Researcher: The target is a Nocardia enoyl-CoA hydratase/isomerase family protein: MTTSETRTVKTVEHPGHWATLRIDNPPVNVLDDRVYGELVGAFERFEADPGMRVVVLESADPDFFAAHFDVALTPEQNTAAKQAYARLMTALRSPRLVSIAKIRGRARGGGNELALQCDMRFASAETAIIGQPEIIGRLFPGGGALQLLPALIGRSRALEMILSGRDIDAATAERYGVINRAVPDTELDEFVDTLAARIAGFDPIALQDAKAAVDRRYLPTLEDLLYDVEAFNQLLESPETVANIRDQLAAGLQTRGPLEYNLGS

The starting binder is: DLEDLIERLKEIFDDNPEEAIELAVEIYLEFKNNRYDDGFDDDDDDDDDDDKAYLDELIELIFEFIRKEIKRRRR

Predicted complex (target, then binder):
Amino acid sequence: MTTSETRTVKTVEHPGHWATLRIDNPPVNVLDDRVYGELVGAFERFEADPGMRVVVLESADPDFFAAHFDVALTPEQNTAAKQAYARLMTALRSPRLVSIAKIRGRARGGGNELALQCDMRFASAETAIIGQPEIIGRLFPGGGALQLLPALIGRSRALEMILSGRDIDAATAERYGVINRAVPDTELDEFVDTLAARIAGFDPIALQDAKAAVDRRYLPTLEDLLYDVEAFNQLLESPETVANIRDQLAAGLQTRGPLEYNLGS
Amino acid sequence: DLEDLIERLKEIFDDNPEEAIELAVEIYLEFKNNRYDDGFDDDDDDDDDDDKAYLDELIELIFEFIRKEIKRRRR
């Protein structure tokens, strides 16, 4: 049933051992069970492919890298998304692949967390808007930010982002260390794709050994990451959070409107 | 035998929940990594389905342990 026109994640495999995955889930690239399922399917397939070395993750929407986790999912869809995300985190940690997030527009909540699970991040200097707004909705980050942000940017700046729910721009994200580099928007594709092709041109055993050695010292444990996923899902089920989510959806959350555009403003 | 292993992990969880979670995650990662270390047989769909089902059962068990631990700590 799924064709390239109906998929929420589209793949381009390039000559030279690298690929691009593009999230395309209108209206705002929410991360639902379909997007997570298609991402994990692609990453696991690439992880198993000895000819694949580097994956670039990007968005079809210039305003949204990924809005955040889809808060309108049914219980069955939430269960599927949680399972898919556990597998996705595992695939992204694998030394068999190098992953690069190419960020345009809003990367918030689960959207920023998806980028944080990648090995490295480059963002449009003019358009990237990055944040962890979960606290606004009576939630906290469940997809890795509680572990990954303090490791990258220190406790104080991580708590500022998490507890305020406020967006930061690309310049601030670079200064904090959330992203590797803010790149002018017109140069971002060439910069990232050239870097991906360069890395993909190197020996795969050398790449794998280098990534594994770095990650052995600096990645948070999978236990802590999975704990946060489960704790987040328990909060999603609380009556107060359910009521708040219903009100936000009725006010236009997850549509192309001012509430969603300005969620962390 | 994955079923025997799951039963043993549940017994460990009764005595030491943190140890059970750590061990379950380690076993999950070992099963996943051994799948890729044996060389590739991407044409064997039956083995892939069995492996995915076993890994999914371990993930579900890990979340079950964590869920129970969160509820226990809420008191």

Where do they meet?

Modeller: Binder helix 2 lies along target Glu47, Thr90, Arg96, Leu222 and Glu223, while helix 3 covers target Lys82 to Arg87 and Leu226 to Gln234. Every structure and binding outcome here is computed, with nothing measured.

Researcher: Does editing the binder with Tyr28Arg/Ile59Met make it better or worse?

Modeller: Neither; predicted binding is about the same. On helix 2, Tyr28 hydrogen-bonds to target Thr90 and rests against Leu222, whereas arginine only grazes Arg87 and Thr90. On helix 3, Met59 keeps target Ala86 but trades Gln83 and Arg87 for Leu226.

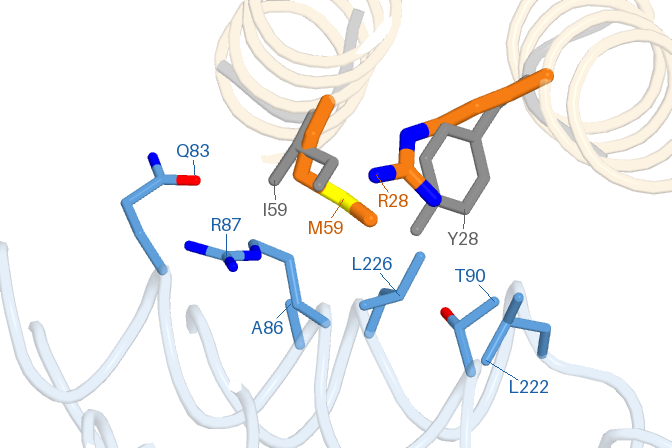
Tyr28Arg/Ile59Met near target Ala86, Thr90, Leu222 and Leu226, with old side chains gray, new ones orange and target residues blue. Dashes in these pictures mark polar contacts in a single prediction; the discussion ignores those that don't recur across predictions.

Researcher: What does Tyr28Gln/Ile62Leu do?

Modeller: It sharply erodes predicted binding. Gln28 keeps the hydrogen bond to target Thr90 but loses the ring's packing on Thr90 and Leu222. Residue 62, on helix 3, skims target Leu226 either way. Arginine also gives up that packing, so the contacts don't fully explain this drop.

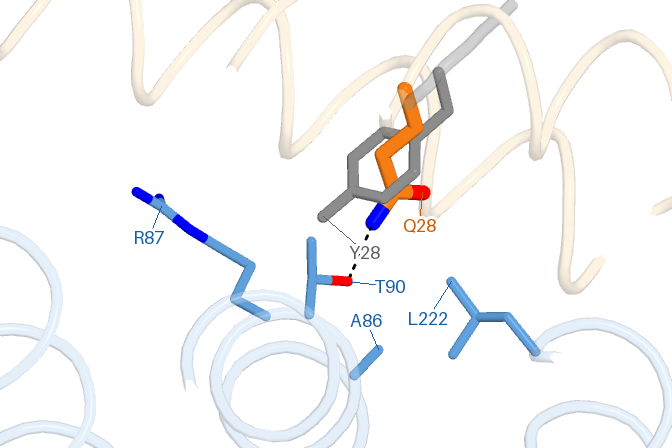
Tyr28Gln near target Thr90 and Leu222.

Researcher: Is Tyr36Ile/Lys52Asp stronger, weaker or unchanged?

Modeller: Stronger, in the prediction. Ile36, on helix 2, loses tyrosine's hydrogen bonds but still lies against target Glu47, Ala48 and Arg96. On helix 3, Lys52 has no lasting contact, while aspartate forms a salt bridge with target Arg87, despite nearby Glu44. That charge pairing may help, though neither edit is tested alone. Both enter the baseline.

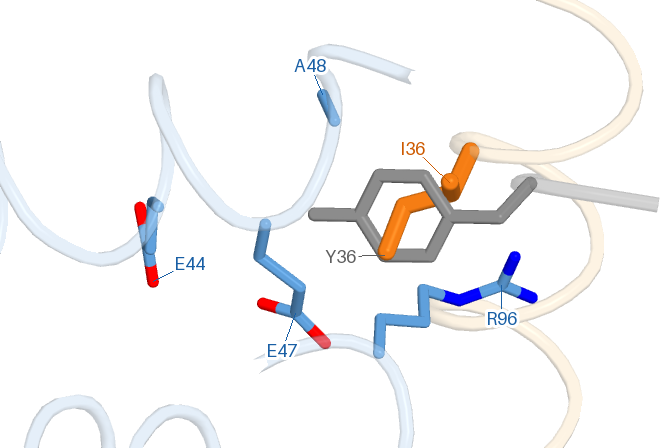
Tyr36Ile near target Glu44, Glu47, Ala48 and Arg96.

Researcher: Would Asp52Glu/Glu60Leu beat that baseline?

Modeller: No, it is expected to bind similarly. The longer acid at 52 keeps the bridge to target Arg87, and Leu60, on helix 3, settles against target Gln83, which glutamate only brushes.

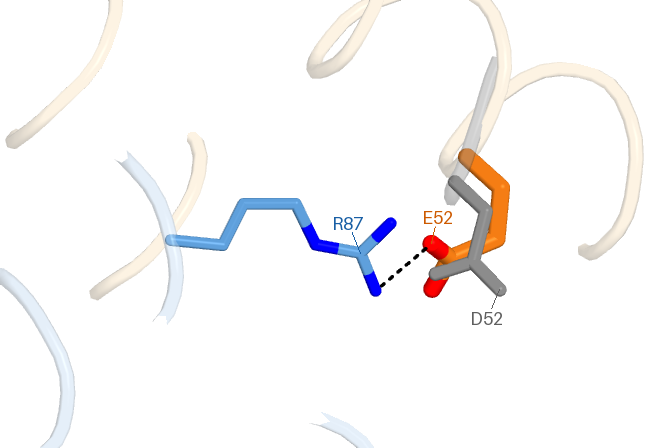
Asp52Glu near target Arg87.

Researcher: How does Glu22Arg/Ile66Leu change binding?

Modeller: It leaves modelled binding as is. On helix 2, Glu22 sits against target Glu223, while arginine hardly reaches it despite the opposite charge. On helix 3, Leu66 covers target Leu226, Tyr227 and Glu230 just as isoleucine does.

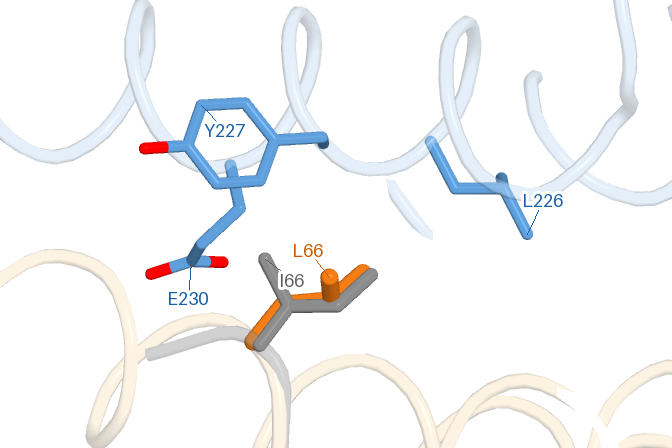
Ile66Leu near target Leu226, Tyr227 and Glu230.

Researcher: How would you class Glu22Lys/Arg73Leu?

Modeller: No predicted change. Lysine also makes little contact with target Glu223. Residue 73, near the end of helix 3, only skims target Tyr227, whether charged or hydrophobic.

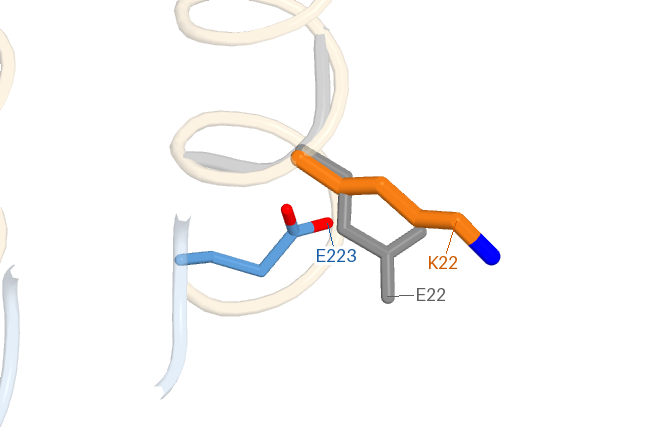
Glu22Lys near target Glu223.

Researcher: Is Ile36Asn/Ile66Trp better or worse?

Modeller: Neither, by prediction. Asn36 exchanges isoleucine's packing for a hydrogen bond to target Glu47. Trp66 keeps isoleucine's partners and reaches target Glu223, hydrogen-bonding to its backbone, while binder Phe63 loses target Glu230. Gains and losses may cancel.

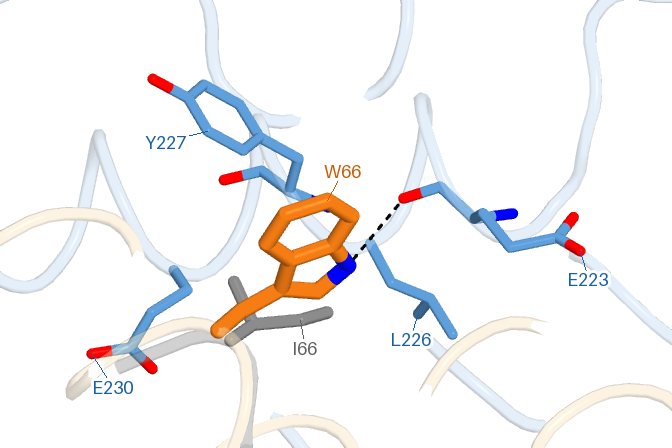
Ile66Trp near target Glu223, Leu226, Tyr227 and Glu230.

Researcher: What is the effect of Glu60Ser/Arg73Ile?

Modeller: Computed binding holds steady. Old and new side chains alike only graze target Gln83 and Tyr227, respectively. Binder Arg67 gains contacts with target Gln234 and Glu237, without evident benefit.

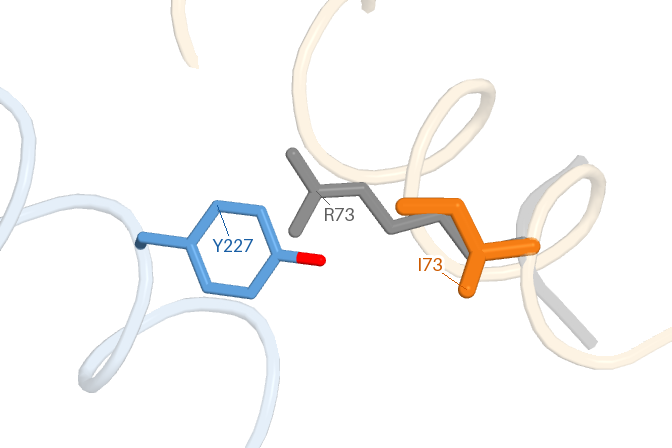
Arg73Ile near target Tyr227.

Researcher: Where does Asp37Glu/Phe40Met fall?

Modeller: Under no predicted change. Either acid at 37, on helix 2, pairs with target Arg96. In the binder's loop, Phe40 rests on target Ala48 and Pro50, while methionine just brushes Ala48, suggesting the ring is dispensable.

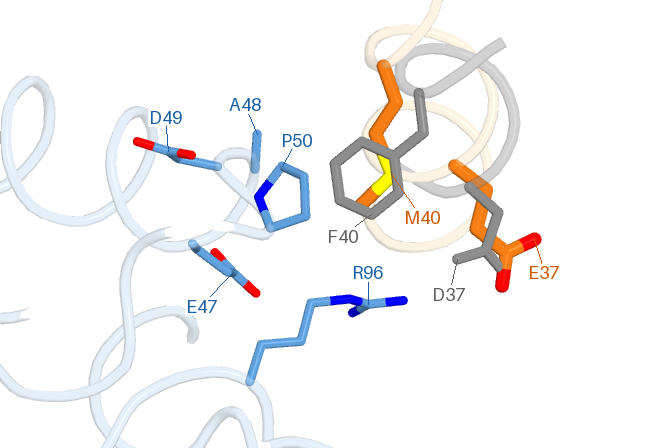
Asp37Glu/Phe40Met near target Ala48, Pro50 and Arg96.

Researcher: Should I order Tyr54Thr/Ile66Leu over the baseline?

Modeller: They are predicted to bind about equally. Residue 54, on helix 3, has no sustained target contact in either form, and Leu66 again preserves isoleucine's packing.

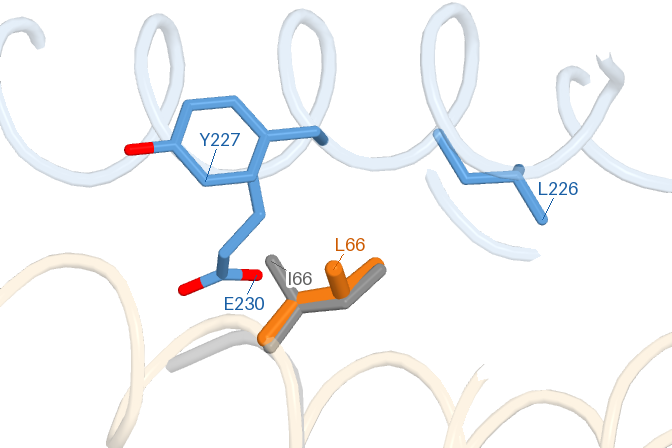
Ile66Leu beside target Leu226, Tyr227 and Glu230.

Researcher: What happens with Ile59Leu/Glu60Arg?

Modeller: Expected binding stays level. Leu59 releases target Gln83 but holds Ala86 and Arg87. Residue 60 stays marginal to Gln83 even with its charge reversed.

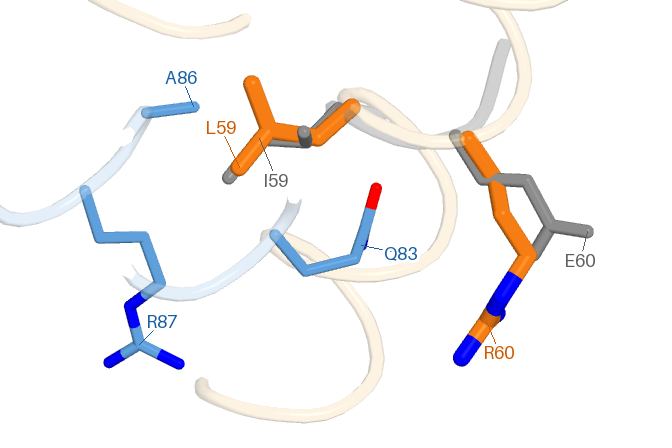
Ile59Leu/Glu60Arg near target Gln83, Ala86 and Arg87.

Researcher: Stronger, weaker or unchanged for Phe40Tyr/Glu60Ser?

Modeller: Unchanged in the model. Tyr40 loses phenylalanine's hold on target Ala48 and Pro50, and Ser60 still skims Gln83. The loop contact again seems to matter little.

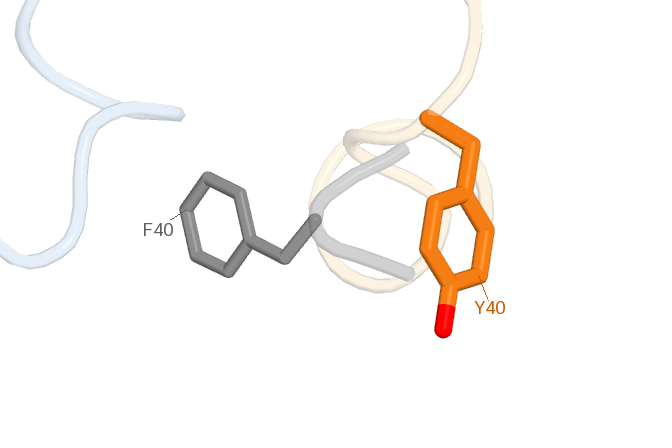
Phe40Tyr, with the old binder overlaid on the new pose and no target residue near enough to draw.

Researcher: How does Phe63Leu/Glu69Gly compare?

Modeller: Worse; predicted binding drops. On helix 3, Phe63 spans target Lys82, Ala86, Leu226, Val229 and Glu230, but the smaller leucine reaches only Lys82 and Gln83. Gly69 loses glutamate's contact with target Tyr227 and may loosen the helix. Binder Tyr28 also loses its hydrogen bond to target Thr90. Either edit could contribute.

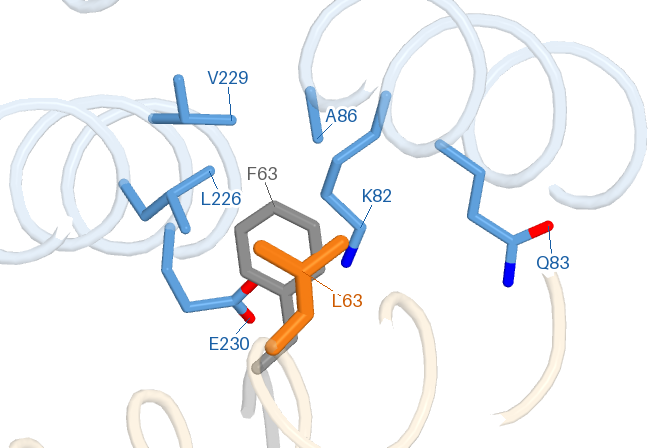
Phe63Leu near target Lys82, Gln83, Ala86, Leu226, Val229 and Glu230.

Researcher: What does Tyr28Gln/Phe63Met do to binding?

Modeller: It severely weakens predicted binding. The binder has no reliable placement, so new contacts cannot be read. Removing both rings plausibly costs nonpolar packing on both helices, but their shares cannot be separated.

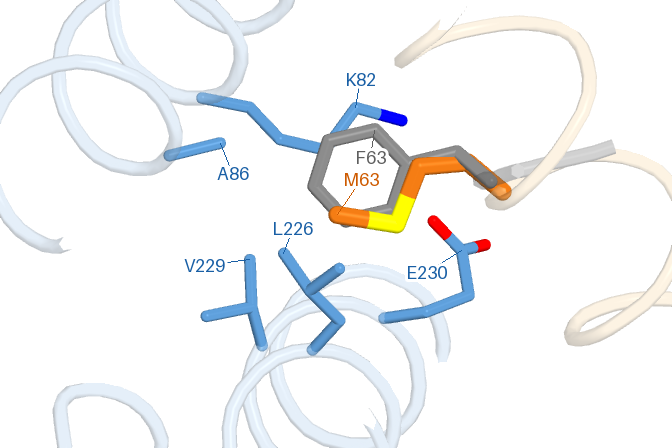
Phe63Met with target Lys82, Ala86, Leu226, Val229 and Glu230.

Researcher: Which bin does Lys32Tyr/Leu55Val belong in?

Modeller: Stronger predicted binder. On helix 2, Lys32 touches target Thr90 and forms a salt bridge with Glu47. Tyrosine hydrogen-bonds to Glu47 instead and lies across Glu44, Glu47 and Thr90. On helix 3, Val55 rests on target Arg87, which leucine only grazes. Binder Arg35 and Ile36 also engage target Glu44. Broader packing may explain the gain, and both edits are kept.

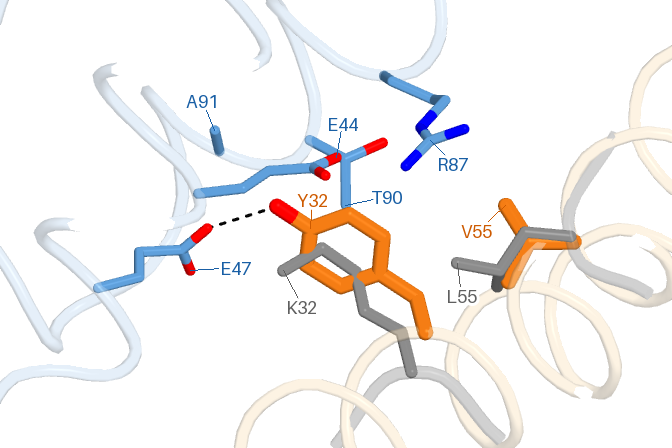
Lys32Tyr/Leu55Val near target Glu44, Glu47, Arg87 and Thr90.

Researcher: Which design is best overall?

Modeller: The one carrying Lys32Tyr/Tyr36Ile/Lys52Asp/Leu55Val, with a confidently modelled interface and better predicted binding than the start: DLEDLIERLKEIFDDNPEEAIELAVEIYLEFYNNRIDDGFDDDDDDDDDDDDAYVDELIELIFEFIRKEIKRRRR

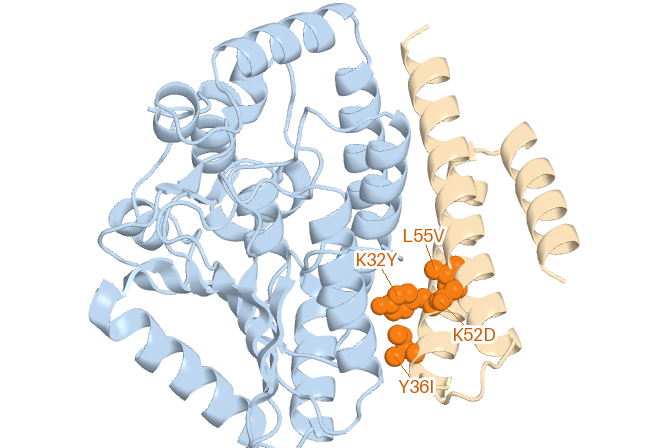
The final complex, with the target pale blue, the binder pale orange and side chains that differ from the start as orange spheres.

Researcher: What does this target want from a binder?

Modeller: The predictions favor two helices with broad packing, flanked by charge pairs. Binder Phe63 and hydrophobic residues at 59, 66 and 70 cover the target around Ala86, Leu226 and Tyr227, with some latitude at 59 and 66. Binder Val25, Tyr28 and Leu29 cover target Leu222.

They also favor Tyr32 against target Glu47 and Thr90 together with Val55 against Arg87, and Ile36 together with an acid at 52 facing Arg87. Either acid at 37 suits target Arg96. Binder positions 22, 40, 54, 60 and 73 tolerate the replacements tried.

Avoid glutamine at 28, smaller side chains at 63 and glycine at 69. Each appears only in designs predicted to bind worse, though always alongside another edit.